The target is a secretion system C-terminal sorting domain-containing protein from unclassified Ignavibacteria.

Target sequence: MAFDISGNLIGVASTQRVYKFDLASGDTTYLVTSKIKFAALALQPTTEDVWVSIDATTNNDRLYKINKETGDTIFVGNAGIGNSIIRALAFDDNGNLYGVYGEENVVSSFIKIDKSSGAASTVGTTNYRGVFGLTFSPDSITAVQPEPMKSSSYALFNNYPNPFNPSTVISYQLPENSFVSLKVYDVIGNEVATLVNELQTAGIKNVTFKLKDKELGSGIYFYQLKAGNFVQTKKMLLLK

Starting nanobody, numbered sequentially along the chain: EVQLVESGGGLVQAGGSLRLSCVASGIILEGHFLAWYRQPPGNERDWVATIFEEDTFYADSVKGRFTVSRDNAKNTLYLQMNSLEPEDTATYYCWDLYYNIWGQGTLVTVSS

Folding the sequences together gives this model.
Amino acid sequence: MAFDISGNLIGVASTQRVYKFDLASGDTTYLVTSKIKFAALALQPTTEDVWVSIDATTNNDRLYKINKETGDTIFVGNAGIGNSIIRALAFDDNGNLYGVYGEENVVSSFIKIDKSSGAASTVGTTNYRGVFGLTFSPDSITAVQPEPMKSSSYALFNNYPNPFNPSTVISYQLPENSFVSLKVYDVIGNEVATLVNELQTAGIKNVTFKLKDKELGSGIYFYQLKAGNFVQTKKMLLLK
Amino acid sequence: EVQLVESGGGLVQAGGSLRLSCVASGIILEGHFLAWYRQPPGNERDWVATIFEEDTFYADSVKGRFTVSRDNAKNTLYLQMNSLEPEDTATYYCWDLYYNIWGQGTLVTVSS
Repeated sequence: MAFDISGNLIGVASTQRVYKFDLASGDTTYLVTSKIKFAALALQPTTEDVWVSIDATTNNDRLYKINKETGDTIFVGNAGIGNSIIRALAFDDNGNLYGVYGEENVVSSFIKIDKSSGAASTVGTTNYRGVFGLTFSPDSITAVQPEPMKSSSYALFNNYPNPFNPSTVISYQLPENSFVSLKVYDVIGNEVATLVNELQTAGIKNVTFKLKDKELGSGIYFYQLKAGNFVQTKKMLLLK
Repeated sequence: EVQLVESGGGLVQAGGSLRLSCVASGIILEGHFLAWYRQPPGNERDWVATIFEEDTFYADSVKGRFTVSRDNAKNTLYLQMNSLEPEDTATYYCWDLYYNIWGQGTLVTVSS
């Protein structure tokens, strides 16, 4: 996370939201919410655009630029580092953009990122694996060692069985107590069922979707989990 | 602020083509369930097309003539409308299921 020139804190909440927090008032404004997780964030000097990297299934070397006032989002480009996640981003005082990438079991690489194209060039490697932080001192680049992780996150899993007839189980994970909405939609976006609409405790949940009557035809249906600020949709196939 | 803004509507002769755009701000559209709806004058909103990941779905009345697509780089949903008919005259809306938000609409008028 980073401070803008007005003293607001810009950061990523629950990996899927970019927020602006006013320290004086305590007000929070959410600039962007995405299905795709954000991995790293840096604030560009002068323009104060918010630069983000992502943690997705594929094409993880994508870079986006977000206007901190409007939330307008621009795809900048691919870093050209394959399906590697950029784990840290930082600007130096001169406005040069730097990053760190590398898998947990591989020595991390330092890169310089061209702001116009998103393309990376290698600056060097670290002596450490799993570098997740990057900051600048006035005279040097400083890498930050990751802390041991407690892992619990929101997740929506694939239903089973799929295809299904007449029932399937939808599973999801809550890292904390959350108000949960789990709904089923058809291909036109009509809600055909509400499976969950209540406060639930942390943990793994399993919910059965069963056809009560023959009201639904064979076809593709969508189930959407909303829990706290987490939103995810998956598809399932009903074959009668 | 999360917003969807449609554009590209207008007056076109029957048999013509138009391309509608829906630009999102405050959200990234990649991976979302996105749809086009239309409201003919004096009628209810009708479903036109849906895109989710690689899958596309169309109302029978537009199959083969309309194509829904998404450009993740431009954060934009498109509707390519070919072989337009007077019955296609409507206000066209984009919709995001994730946030249950609608655009303001863009008017398409197809004259004979």

Every structure and change in binding described here is predicted, not measured.

The first candidate mutates the binder's tyrosine 98 to proline, and the model expects binding to rise. In CDR3, Tyr98 lies against the target's Lys35, Val231 and Gln232 and hydrogen-bonds to the backbone of Thr233. Pro98 instead meets the target's Gln224 and bonds through its own backbone to Lys226. Proline restricts the backbone, which may hold the loop in a shape suited to that bond. This candidate becomes the current lead.

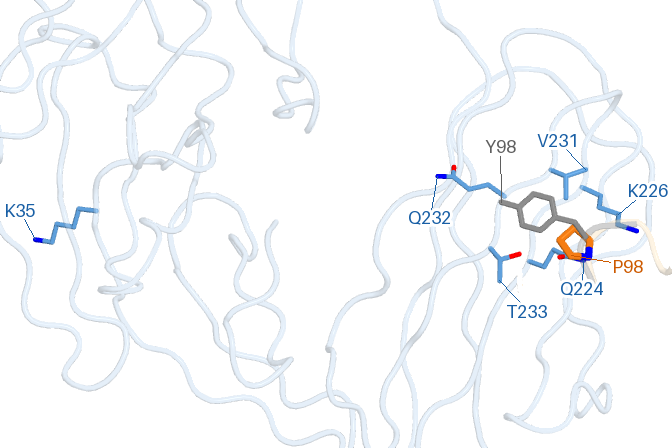
Tyrosine 98 (gray) to proline (orange), with the target's Lys35, Gln224, Lys226, Val231, Gln232 and Thr233 in blue. Throughout, dashed lines are the polar contacts of just the one model drawn; only those that persist from model to model count as bonds in the text.

According to the structural model, mutating glycine 31 to asparagine leaves binding essentially unaffected. The binder's pose shifts, but neither residue makes a lasting contact with the target from this CDR1 position. The current lead keeps Gly31.

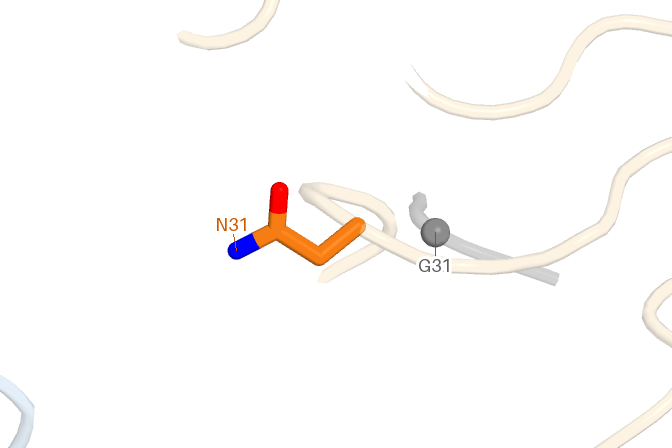
Glycine 31 to asparagine, with no target residue close enough to draw.

Leucine 97 to arginine is evaluated next, and the result is predicted to bind about as tightly as the current lead. Leu97, in CDR3, rests against the target's Tyr185. Arginine preserves that contact in an altered pose and adds hydrogen bonds to Tyr185 and the backbone of the target's Gly189. The cost of drawing a charged group out of water may cancel what those bonds offer. Leu97 stays.

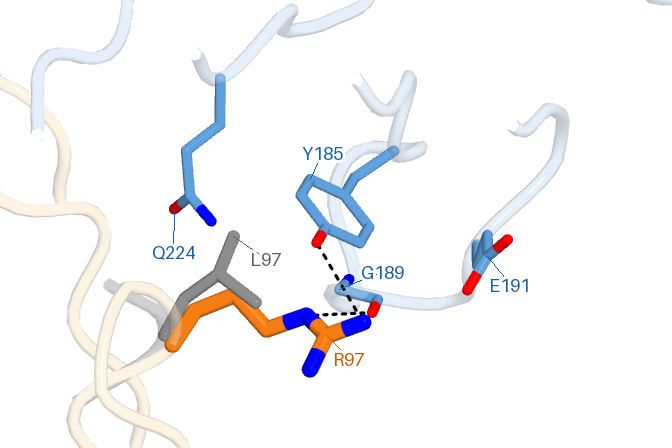
Leucine 97 to arginine, beside the target's Tyr185, Gly189, Glu191 and Gln224.

On this prediction, mutating glutamate 30 to aspartate together with proline 98 to glutamine would make binding little different. Position 30, in CDR1, has no stable target contact before or after. Gln98 trades proline's contacts with the target's Gln224 and Lys226 for packing against Val231 and a hydrogen bond to Thr233. The binder also moves, and its Glu53 gains a salt bridge to the target's Lys235. Gains and losses may balance, though the mutations cannot be judged separately. Neither is kept.

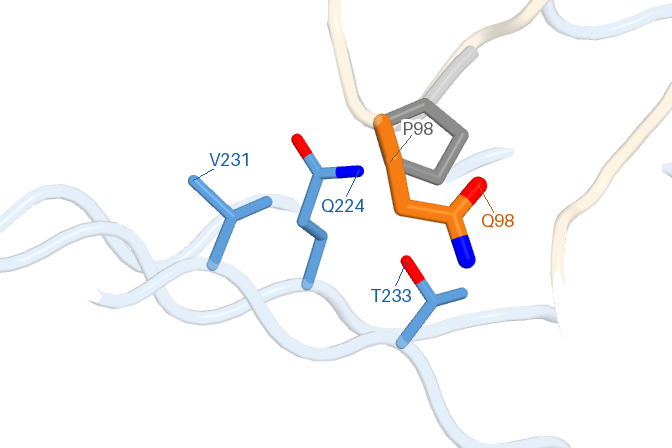
Proline 98 to glutamine near the target's Gln224, Val231 and Thr233, with the old binder laid onto the new pose.

Predicted binding after mutating tryptophan 95 to leucine is far worse than that of the current lead. Trp95, in CDR3, lies against the target's loop residue Gly189, whereas leucine finds no steady partner. Glycine leaves the backbone exposed, and a broad, flat ring probably covers it in a way that a shorter, branched side chain cannot. The pose changes and the binder's Pro98 picks up the target's Val231, without making up the loss. Trp95 is retained.

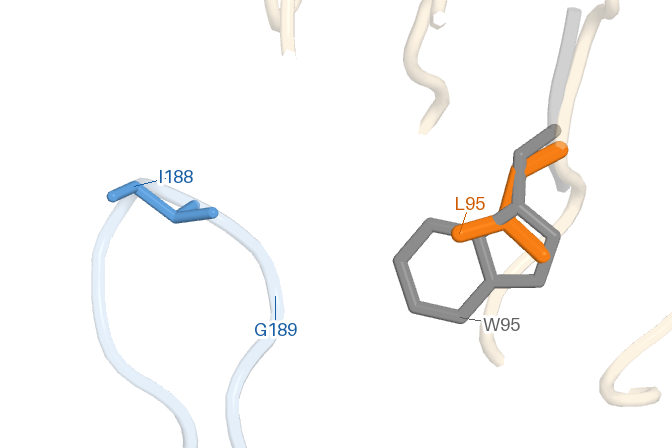
Tryptophan 95 to leucine, beside the target's Ile188 and Gly189.

The candidate carrying asparagine 100 to aspartate behaves in the model as an improved binder. The mutation adds a negative charge to CDR3, but neither residue engages the target consistently, so the contacts do not explain the gain. Asp100 joins Pro98 in the current lead.

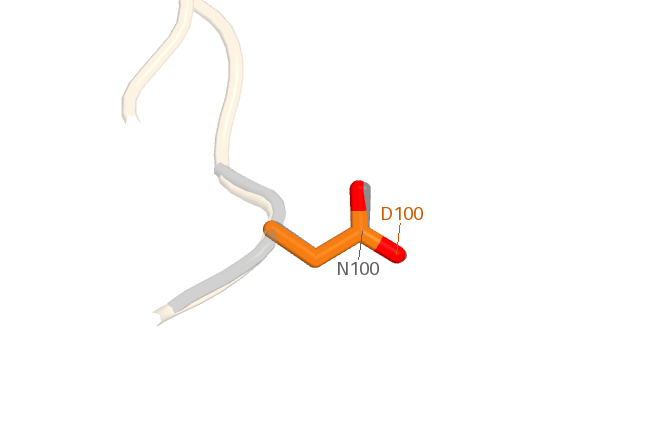
Asparagine 100 to aspartate, with no target residue near enough to show.

For glycine 31 to asparagine, now tried alongside Asp100, the model expects binding to hold. As before, the binder shifts while position 31 forms no persistent contact with the target. The mutation is set aside.

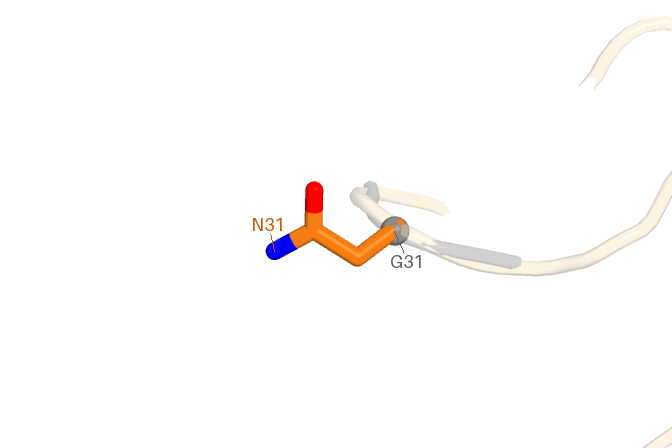
Glycine 31 to asparagine, again with no target residue within drawing range.

According to the structural model, mutating phenylalanine 57 to serine greatly decreases binding. Phe57, in CDR2, sits on a hydrophobic patch formed by the target's Val187, Ile220 and Phe222. Serine only grazes Val187, and the pose moves. A small polar side chain presumably leaves this greasy surface uncovered. The current lead keeps Phe57.

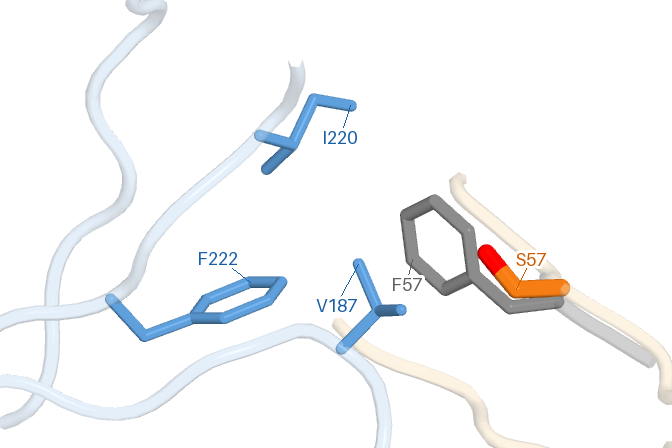
Phenylalanine 57 to serine, with the target's Val187, Ile220 and Phe222.

Phenylalanine 52 to isoleucine comes under evaluation, and the result is a looser predicted binder than the current lead. From CDR2, Phe52 spans the target's Phe222, Thr233, Lys234 and Lys235. Isoleucine holds on to Phe222 and Thr233 but loses the lysines, although the binder's Leu97 reaches the target's Gly189 in the adjusted pose. Hydrophobic character alone seems insufficient without the reach of the ring, and Phe52 stays.

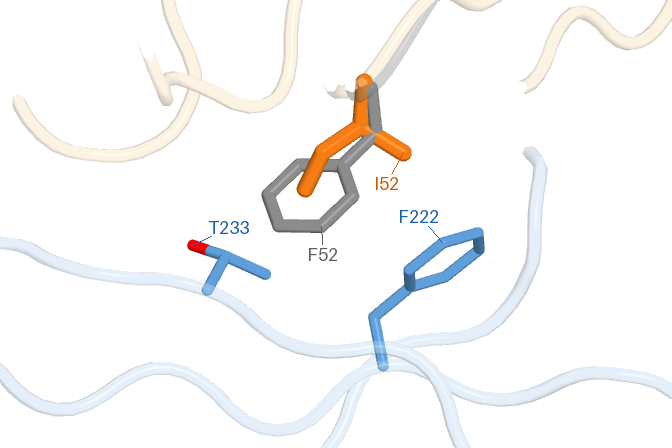
Phenylalanine 52 to isoleucine by the target's Phe222 and Thr233, with the old binder superposed on the new pose.

On this prediction, mutating phenylalanine 57 to leucine would make binding weaker. The binder resettles with Leu57 against the target's Val187 but without the contacts to Ile220 and Phe222. The penalty is smaller than with serine, suggesting that a nonpolar side chain does part of the job while the aromatic ring covers the whole patch. Leucine is not adopted.

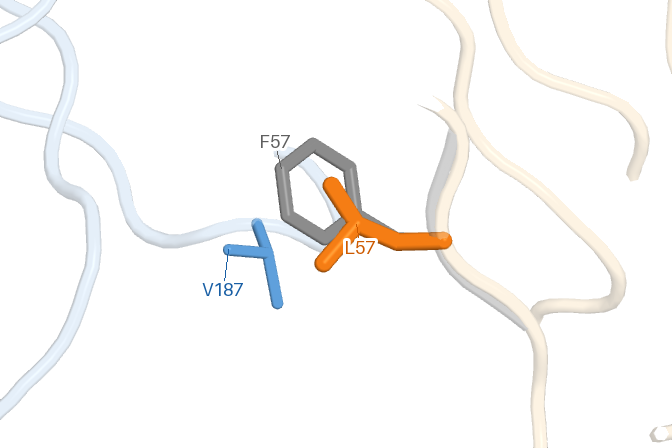
Phenylalanine 57 to leucine by the target's Val187, with the old binder laid onto the new pose.

Modelled binding after mutating phenylalanine 33 to tryptophan is worse than that of the current lead. Phe33, in CDR1, nestles among the target's Val187, Ile188, Gly189 and Phe222. Tryptophan loses Val187 while keeping the others, and the pose shifts, perhaps because the larger ring cannot seat itself in the same space. Phe33 remains.

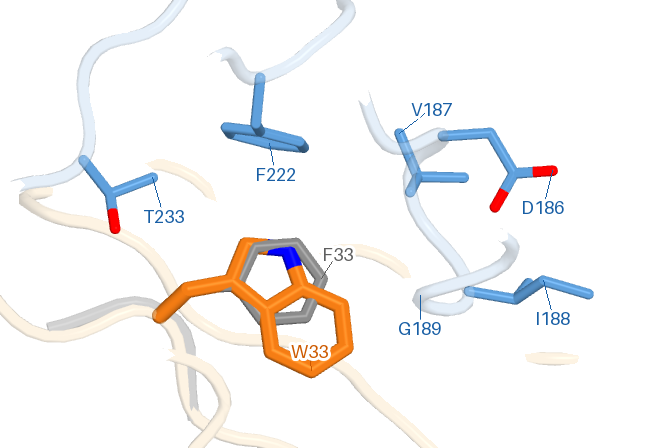
Phenylalanine 33 to tryptophan near the target's Val187, Ile188, Gly189 and Phe222, with the old binder overlaid on the new pose.

The candidate combining histidine 32 to asparagine with proline 98 to asparagine behaves in the model as an improved binder. Position 32, in CDR1, has no steady hold on the target with either residue. In a shifted pose, Asn98 keeps the backbone hydrogen bond to the target's Lys226 and the contact with Val231 that proline makes in the current lead, gives up Gln224, and adds a hydrogen bond to Thr233. Bonding to Lys226 and Thr233 together may help, but the gain belongs to the pair of mutations. Both enter the current lead, alongside Asp100.

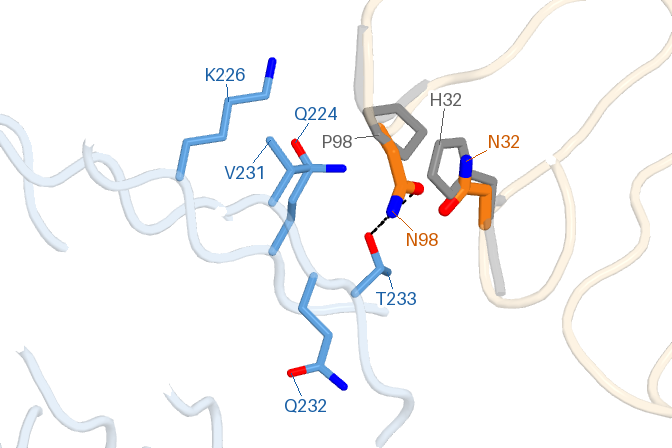
Histidine 32 to asparagine and proline 98 to asparagine, with the target's Gln224, Lys226, Val231, Gln232 and Thr233.

For leucine 97 to phenylalanine, the model expects binding to fall sharply. Leu97 leans on the target's Tyr185, but the mutant cannot be placed reliably on the target, so its contacts are unknown. Since flexible arginine is tolerated in an earlier candidate, the rigid ring may be the difficulty, though this is conjecture. Leu97 is kept.

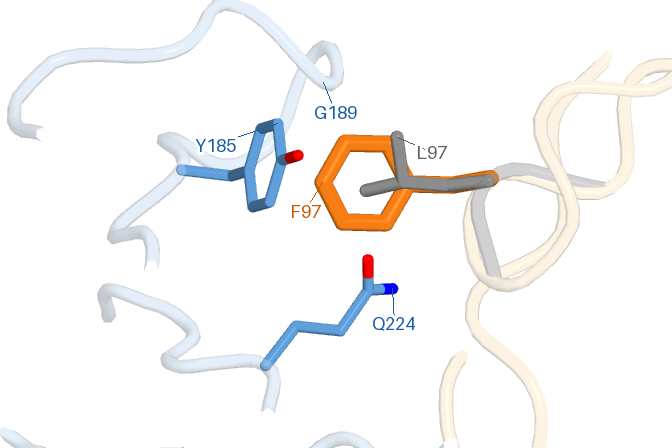
Leucine 97 to phenylalanine near the target's Tyr185, Gly189 and Gln224, with the variant laid onto the earlier design's pose.

According to the structural model, mutating phenylalanine 33 to alanine decreases binding severely. Alanine still touches the target's Phe222 but loses the loop residues Val187, Ile188 and Gly189. A new contact between the binder's Thr50 and the target's Phe222 does not compensate. Taken with the tryptophan result, this suggests a site sized for phenylalanine, which the current lead retains.

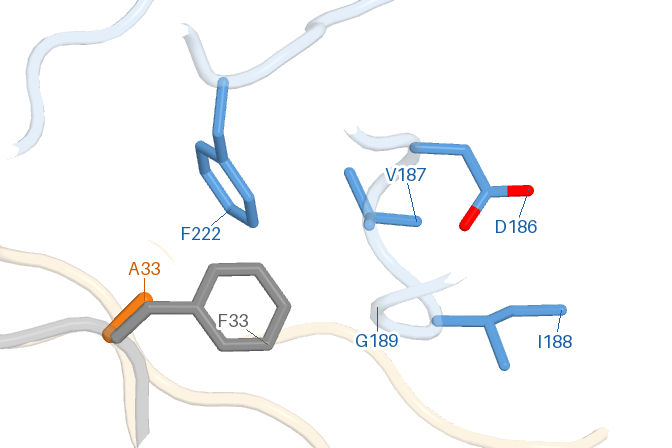
Phenylalanine 33 to alanine, with the target's Asp186, Val187, Ile188, Gly189 and Phe222.

Asparagine 98 to serine is evaluated, and the resulting candidate is predicted to bind more loosely than the current lead. The pose changes, and the hydrogen bonds to the target's Lys226 and Thr233 and the packing against Val231 give way to glancing contacts with those residues and Gln224. Serine is polar too, but it may lack both asparagine's reach and proline's rigidity. Asn98 stays.

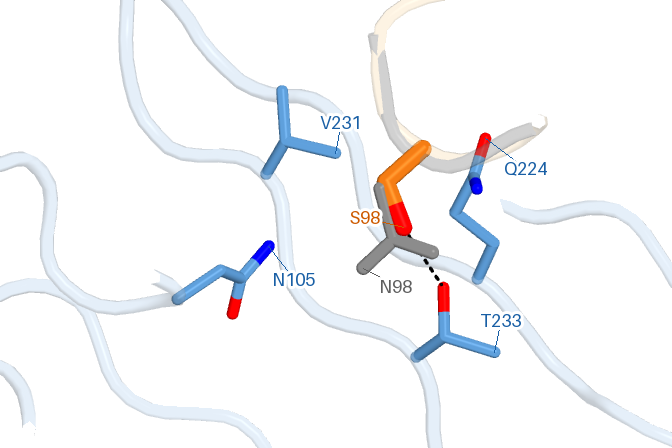
Asparagine 98 to serine near the target's Asn105, Gln224, Val231 and Thr233, with the old binder superposed on the new pose.

The best design overall differs from the start by histidine 32 to asparagine, tyrosine 98 to asparagine and asparagine 100 to aspartate. It is predicted to bind far better than the starting nanobody, and its interface is modelled with confidence.

Final sequence: EVQLVESGGGLVQAGGSLRLSCVASGIILEGNFLAWYRQPPGNERDWVATIFEEDTFYADSVKGRFTVSRDNAKNTLYLQMNSLEPEDTATYYCWDLNYDIWGQGTLVTVSS

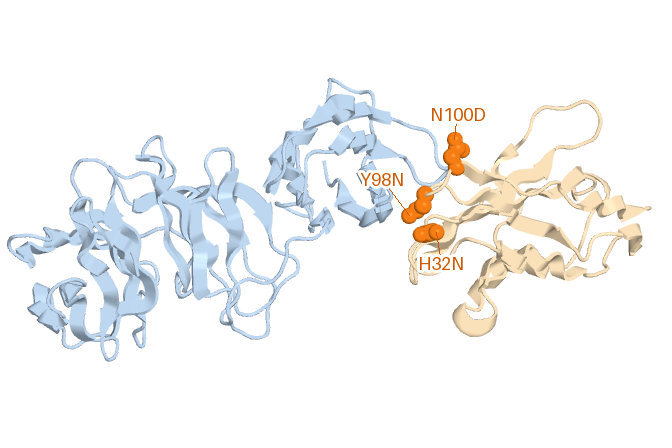
The whole final complex, with the target in pale blue, the binder in pale orange and the side chains that differ from the start as orange spheres.

The predictions favor a binder that covers the target's Val187 to Gly189 loop and the neighboring strands with aromatic rings: phenylalanine at binder positions 33, 52 and 57, and tryptophan at 95. Around these, the binder's Tyr37 and Thr50 hydrogen-bond to the loop's backbone, Trp47 meets the target's Ile188, and Asp55 pairs with the target's Lys235, though no mutation tests these supporting contacts.

At binder position 98, the favored choice is asparagine, bonded to the target's Lys226 and Thr233 and accompanied by the binder's Asn32. Aspartate is preferred at 100 for no evident structural reason, and 97 accepts leucine or arginine against the target's Tyr185. The predictions argue against trading the core rings for smaller side chains, enlarging position 33 to tryptophan, and placing phenylalanine at 97 or serine at 98.